Mutating a minibinder against a RelE/ParE family toxin

The target is a RelE/ParE family toxin from a type II toxin-antitoxin system of Bacteroidota.

Target sequence: MKVIWTKQAQIDYDLNIEYLLSEWSEKVAMNFINQVSLTIELLLINPYLYQQSDYQDIRKAFITKHISLFYKPETERIVLIRFWNNSSPTEDLSI

Starting binder sequence: SKRRRAYAEAIKAVRRGVDFEEFLSILRRLIGDDDDDDDLEKKASKFYFAAKKNMKNYYFVND

Co-folded model of the target and the binder:
């Protein structure tokens, strides 16, 4: 089972870390990084663990209470689509 | 701050495959000479290994 990071997921990951470092703390940023690792490990065990989103074949996992992961389970891989800040306007979400 | 920006840049470099020595070198270069305390290396180690765990089986699509 492989984990595929789309370009947008890479960008989102980096921007969320930068935001957390800038506006919160190093500790909050490290917690985000660790929560991403934990969530991916859970998805490798059960790719269908989290509920469907409003987008076809895309599921939504909570990384922290403020940041969600949109991902797509596929036969031999998990595709990470977006790391989304739940406070951001929904109209800015593009999948 | 220079410190927070340095961490943001160093963490991105883990995706490119840098080892801990290079990670720490990036931090020292970007933070500058002000930060000689032993705590930097210890904190850098925690960040490096946390970030490296997310790179296991890491594949990315370039567009």
């Amino acid at each position: 089972m492989k984990v595929i990071w789309t370009k947008q997921a890479q960008i989102d990951y980096d921007l969320n870390i930068e935001y957390l470092l800038s506006e919160w703390s190093e500790k909050v940023a490290m917690n985000f990084i660790n929560q991403v690792s934990l969530t991916i490990e859970l998805l490798l065990i059960n790719p269908y663990l989290y509920q469907q989103s409003d987008y076809q074949d895309i599921r939504k996992a909570f990384i922290t209470k403020h940041i969600s992961l949109f991902y797509k389970p596929e036969t031999e891989r998990i595709v990470l689509i977006r790391f989304w800040n739940n406070s951001s306007p929904t109209e800015d979400l593009s999948i | 701050s220079k410190r927070r920006r340095a961490y943001a840049e160093a963490i991105k470099a883990v995706r490119r495959g840098v080892d801990f020595e290079e990670f720490l070198s990036i931090l020292r270069r970007l933070i500058g000479d002000d930060d000689d305390d032993d705590d930097l290396e210890k904190k850098a180690s925690k960040f490096y290994f946390a970030a490296k765990k997310n790179m296991k089986n890491y594949y990315f699509v370039n567009d």

All structures and changes in binding described here are computational predictions, not measurements.

Trial 1 makes R15H+N57V+Y58L in the starting binder, the first baseline. R15, in helix 1, forms a salt bridge with target D14 and a hydrogen bond to target Q10. Loop residue N57 grazes target M1 and V3, while Y58, in the strand, rests on target W5 and hydrogen-bonds to Q10. Predicted affinity decreases sharply. The variant has no reliable docked position; lost polar contacts may be responsible, but no single mutation can be blamed.

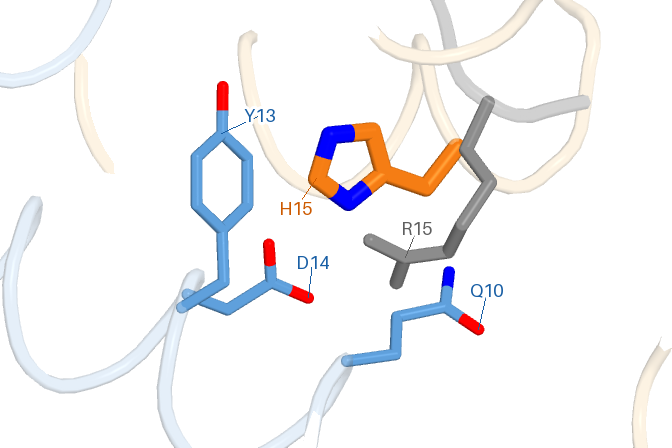
R15H beside target Q10, Y13 and D14, with the old side chain gray, the new one orange and target residues blue. Only one of the repeated predictions is pictured each time, with dashes for its possible hydrogen bonds; the text follows the consensus of the predictions, so the two can differ.

Trial 2 tries R3L+K12R in helix 1, where R3 brushes target E26 and K12 lies against target D14. The result is a large decrease in predicted affinity. The complex is too uncertain to reveal a cause, though keeping a positive charge at binder position 12 does not protect this pair.

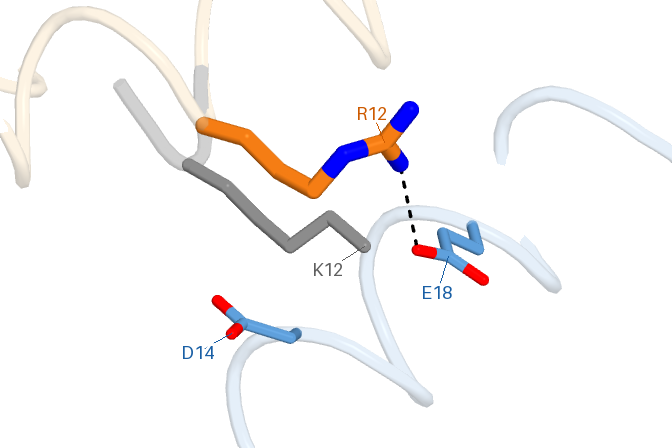
K12R with target D14 and E18.

In trial 3, K12N+R15K replaces the binder residues that meet target D14, with R15 also reaching target Q10. Predicted affinity decreases steeply, and no dependable binding geometry emerges. Lysine keeps arginine's charge but lacks its flat, branched hydrogen-bonding group, which might matter here, although K12N could equally contribute.

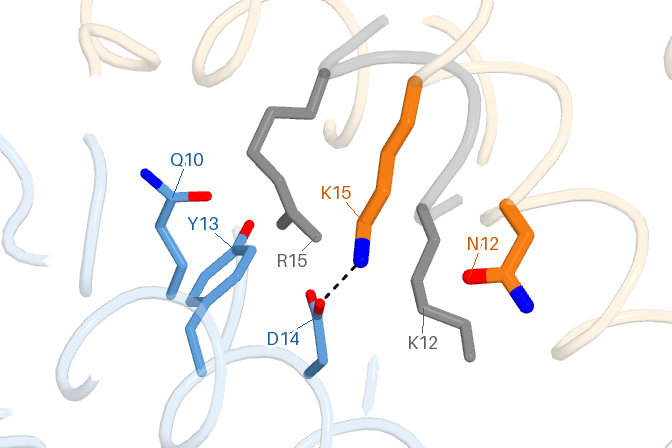
R15K and K12N near target Q10, Y13 and D14.

Trial 4 makes K12Y alone, changing the lysine that leans on target D14. This one mutation greatly decreases predicted affinity. With no trustworthy placement to inspect, a tentative explanation is that a bulky aromatic ring suits this acidic patch poorly.

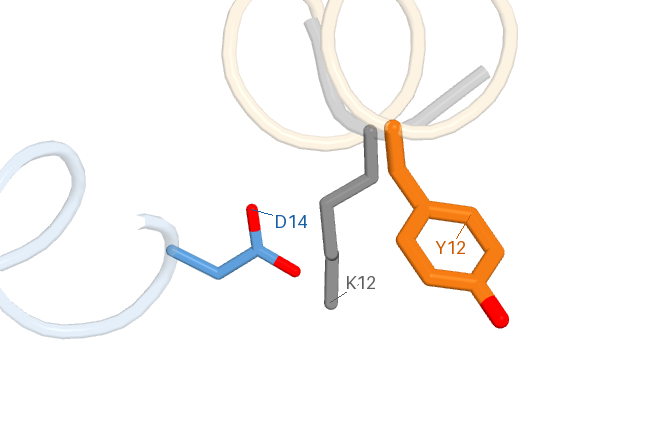
K12Y next to target D14.

Trial 5 turns to helix 3 with A50L. The alanine makes only light contact with target M30, I33 and N34. Predicted affinity decreases, even though the leucine packs against target M30 and N34. The space may suit a small side chain, so that added contact comes at the cost of crowding.

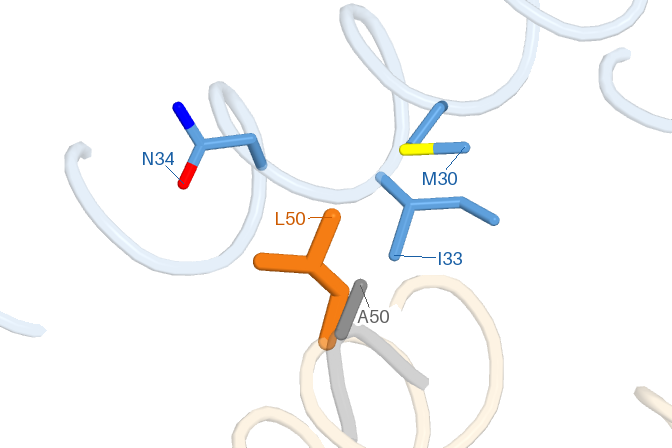
A50L facing target M30, I33 and N34.

Trial 6 combines K12Y+F47W. K12 contacts target D14, and F47, in helix 3, nestles against target E26, M30 and I33. Predicted affinity decreases heavily, and the binder cannot be placed with confidence. Since K12Y does this alone, the trial says little about the tryptophan.

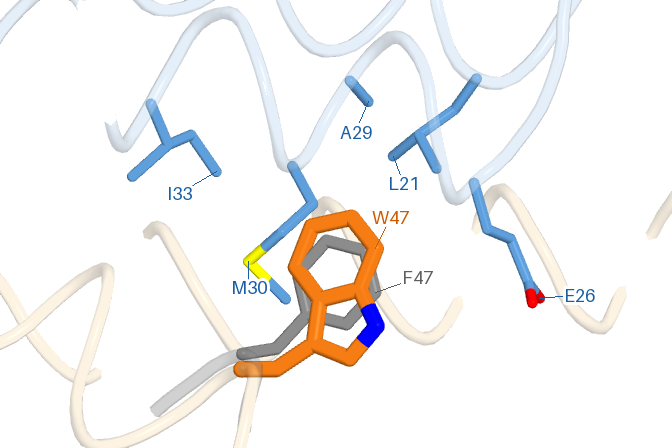
F47W among target L21, E26, A29, M30 and I33.

Trial 7, R15Y+A50H, changes the arginine that engages target Q10 and D14 and the alanine near target M30, I33 and N34. A sharp decrease in predicted affinity follows. The new contacts are uncertain, but tyrosine cannot replace the salt bridge and histidine adds bulk, so either could be costly.

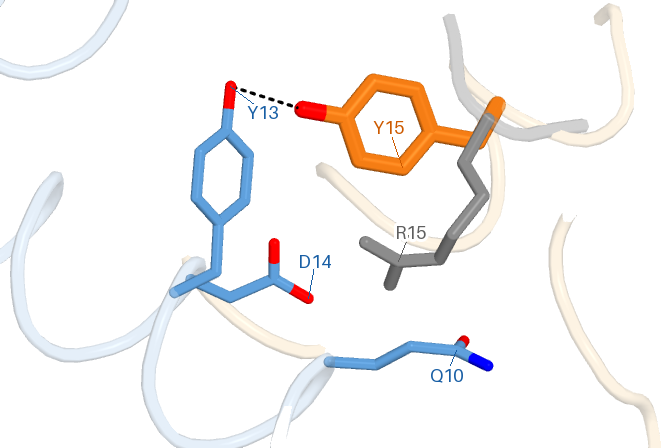
R15Y with target Q10, Y13 and D14.

Trial 8 introduces Y7R+A51T. Y7, in helix 1, lies across target L21 and E26, and A51, in helix 3, skims target Y13 and I33. Predicted affinity decreases greatly, with no convincing arrangement of the complex. A charge beside target L21 or a branched side chain in alanine's place might be unfavorable, but the trial cannot separate them.

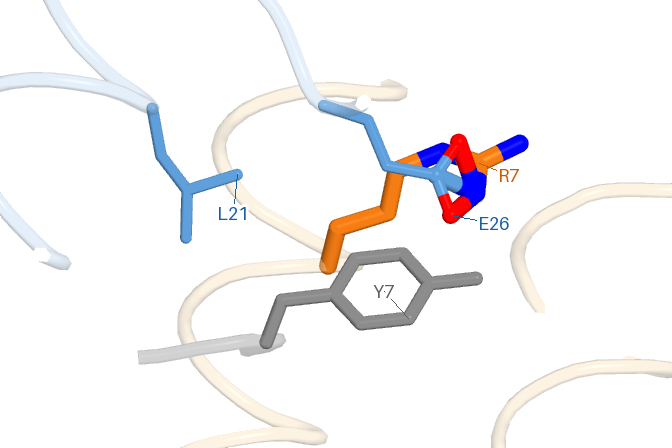
Y7R beside target L21 and E26.

Trial 9 makes K43M in helix 3, where the lysine forms a salt bridge with target E26. Predicted affinity is essentially unchanged, so the starting design remains the baseline. Methionine packs against target E26, as binder R3 now does too. Either the salt bridge is worth little or the new packing compensates for it.

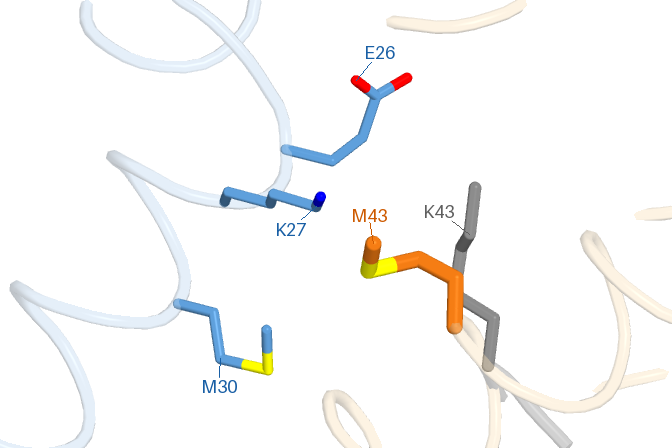
K43M near target E26, K27 and M30.

Trial 10 pairs Y7N+R15I, replacing the tyrosine on target L21 and E26 and the arginine on target Q10 and D14. There is a large decrease in predicted affinity and no reliable model of the bound state. Every variant that replaces R15 has fared badly, which suggests it matters, though each carries other mutations too.

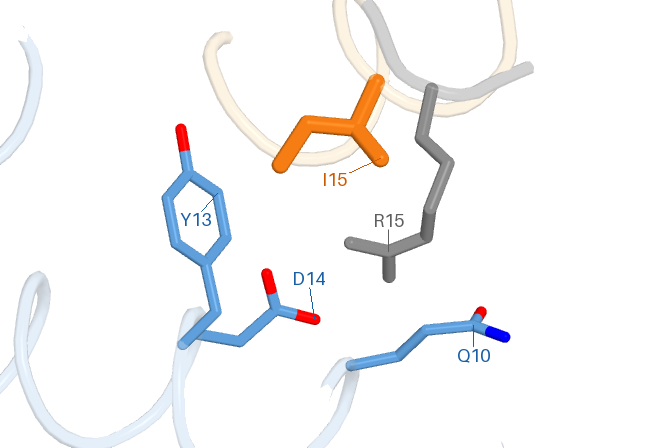
R15I with target Q10, Y13 and D14, the variant overlaid on the earlier design's pose.

Trial 11 makes K46E+N54T+M55F in helix 3. K46 rests on target M30, and M55 has no consistent target contact. N54 hydrogen-bonds to target Y13 and the backbone of I33 and S37, and packs against target V36 and S37. Predicted affinity increases, and this design becomes the baseline.

F55 now sits against target W5 and Y13. T54 contacts those same rings and target S37, and of the former hydrogen bonds keeps only that to the target I33 backbone. E46 only grazes target M30, and binder Y7 loses packing on target L21. Covering the target's aromatic rings plausibly outweighs the lost hydrogen bonds, but the credit belongs to the mutations as a group.

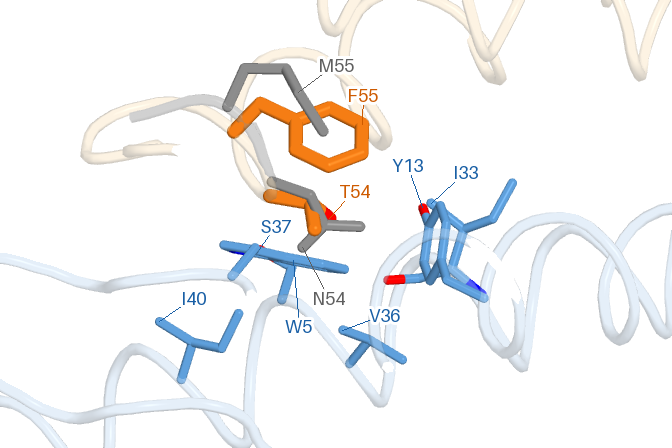
N54T and M55F with target W5, Y13, I33, V36, S37 and I40.

Trial 12 applies Y58A to this baseline, removing the strand tyrosine that contacts target W5 and hydrogen-bonds to target Q10. The mutation increases predicted affinity and is carried forward. Alanine makes only slight contact with target V3 and W5, but binder T54 gains packing on target V36, and binder V61 packs against target T6 and makes a backbone hydrogen bond to target Q10. Removing the ring may let neighboring residues settle closer, so a side chain's own contacts need not show its net value.

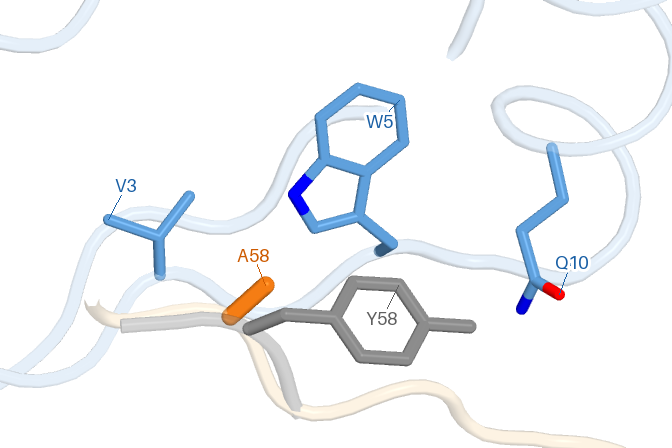
Y58A near target V3, W5 and Q10.

Trial 13 tests K12S+K53R. In the baseline, K12 touches target D14, and K53, in helix 3, forms a salt bridge with target E41. Predicted affinity holds about level, and neither mutation is kept. S12 scarcely reaches target D14, R53 trades the salt bridge for a hydrogen bond to target N34, and binder R15 gains packing on target Q10. Lysine thus seems dispensable at binder position 12 in this setting, consistent with the trouble in K12Y coming from the ring.

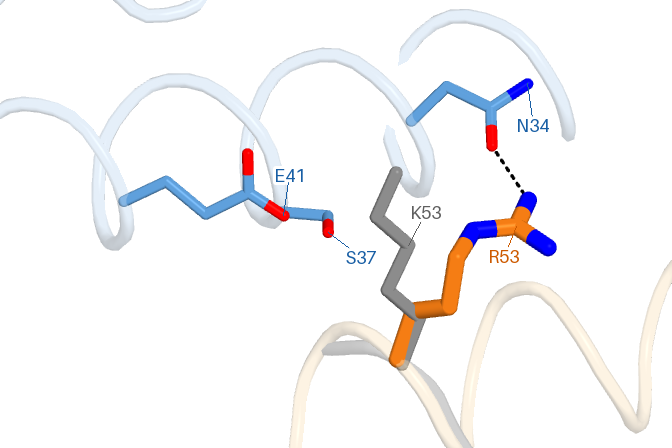
K53R with target N34, S37 and E41.

Trial 14 makes Y7L+Y59E. In the model of the current baseline, Y7 lies against target L21. Y59 packs against target K2 and I4 while its backbone pairs with that of target V3 and W5. An increase in predicted affinity makes this the new baseline.

L7 contacts target L21 and E26, while binder K43 loses its salt bridge to that glutamate. E59 keeps the strand pairing and packing and adds a salt bridge with target K2. Because strand pairing uses backbone atoms, the side chain can change to match a nearby charge. That is a plausible source of the gain, although the leucine may contribute too.

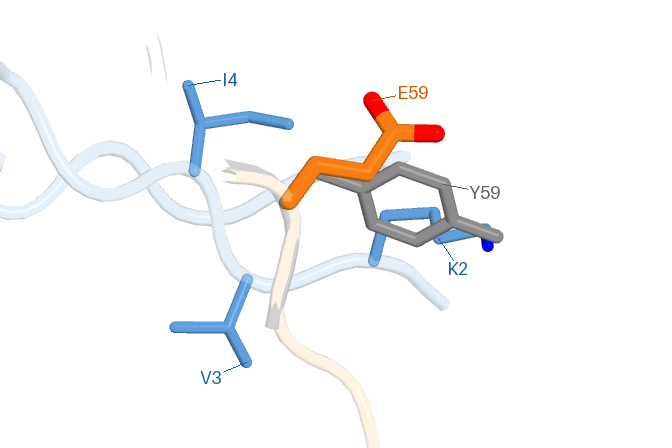
Y59E alongside target K2, V3 and I4.

Trial 15 tries D39E+K43V in helix 3. D39 has no lasting contact with the target, and K43 now only brushes target E26. Predicted affinity stays about the same, and the baseline stands. E39 likewise finds no steady partner and V43 remains at the fringe of target E26, so both positions appear peripheral.

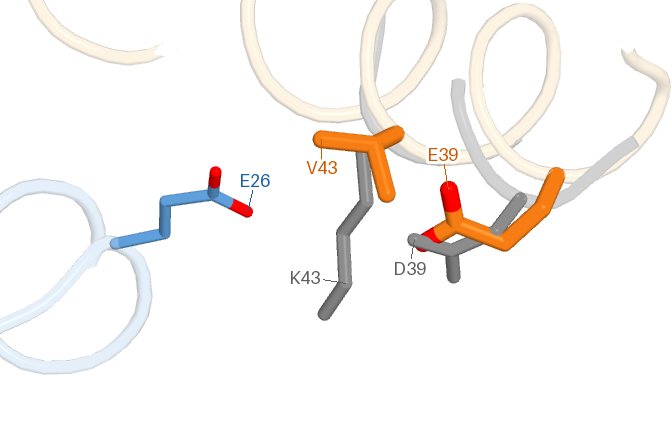
K43V and D39E with target E26.

Trial 16 makes F47R+A50V. F47 fits against target E26, A29, M30 and I33, and A50 lightly touches target M30, I33 and N34. Predicted affinity decreases sharply, and the pair is dropped. R47 forms a salt bridge with target E26 and still meets M30, but no longer packs against target A29 or I33. V50 presses on target I33 and N34. Helix 1 contacts also shift: binder A8 loses target E18, and binder I11 moves from target I17 to I33. A salt bridge is probably a poor exchange for covering this nonpolar patch, and valine's bulk may add to the disturbance.

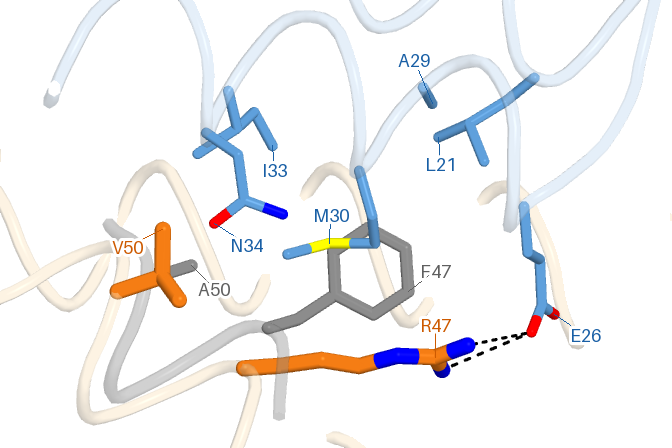
F47R and A50V among target L21, E26, A29, M30, I33 and N34.

The best design overall is the baseline from trial 14, carrying Y7L+K46E+N54T+M55F+Y58A+Y59E. It shows a large increase in predicted affinity over the start, and its interface is modelled with confidence.

Final binder sequence: SKRRRALAEAIKAVRRGVDFEEFLSILRRLIGDDDDDDDLEKKASEFYFAAKKTFKNAEFVND

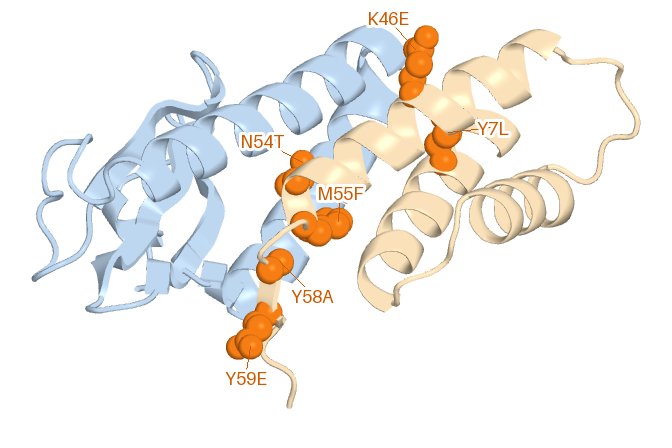
The whole final complex, with the target pale blue, the binder pale orange and side chains that differ from the start as orange spheres.

The predictions favor a binder that covers the target's nonpolar patches with two helices and pairs a strand with target V3 and W5. In binder helix 1, they favor nonpolar side chains at positions 7 and 11, against target L21 and I17, and arginine at 15, against target Q10 and D14. Binder R4 also hydrogen-bonds to the target L21 backbone, though neither R4 nor I11 is varied. In helix 3, they favor phenylalanine at 47 over target A29, M30 and I33, a small residue at 50, and threonine at 54 with phenylalanine at 55 near target W5 and Y13. Along the strand, they favor alanine at 58 and glutamate at 59 opposite target K2, with binder F60 and V61 continuing the contact around target W5 and Q10.

Single mutations argue against tyrosine at binder position 12 and leucine at 50. Combined mutations argue, less directly, against replacing binder R15 or putting arginine in place of F47. The changes tried at binder positions 39 and 43 make little difference to predicted affinity.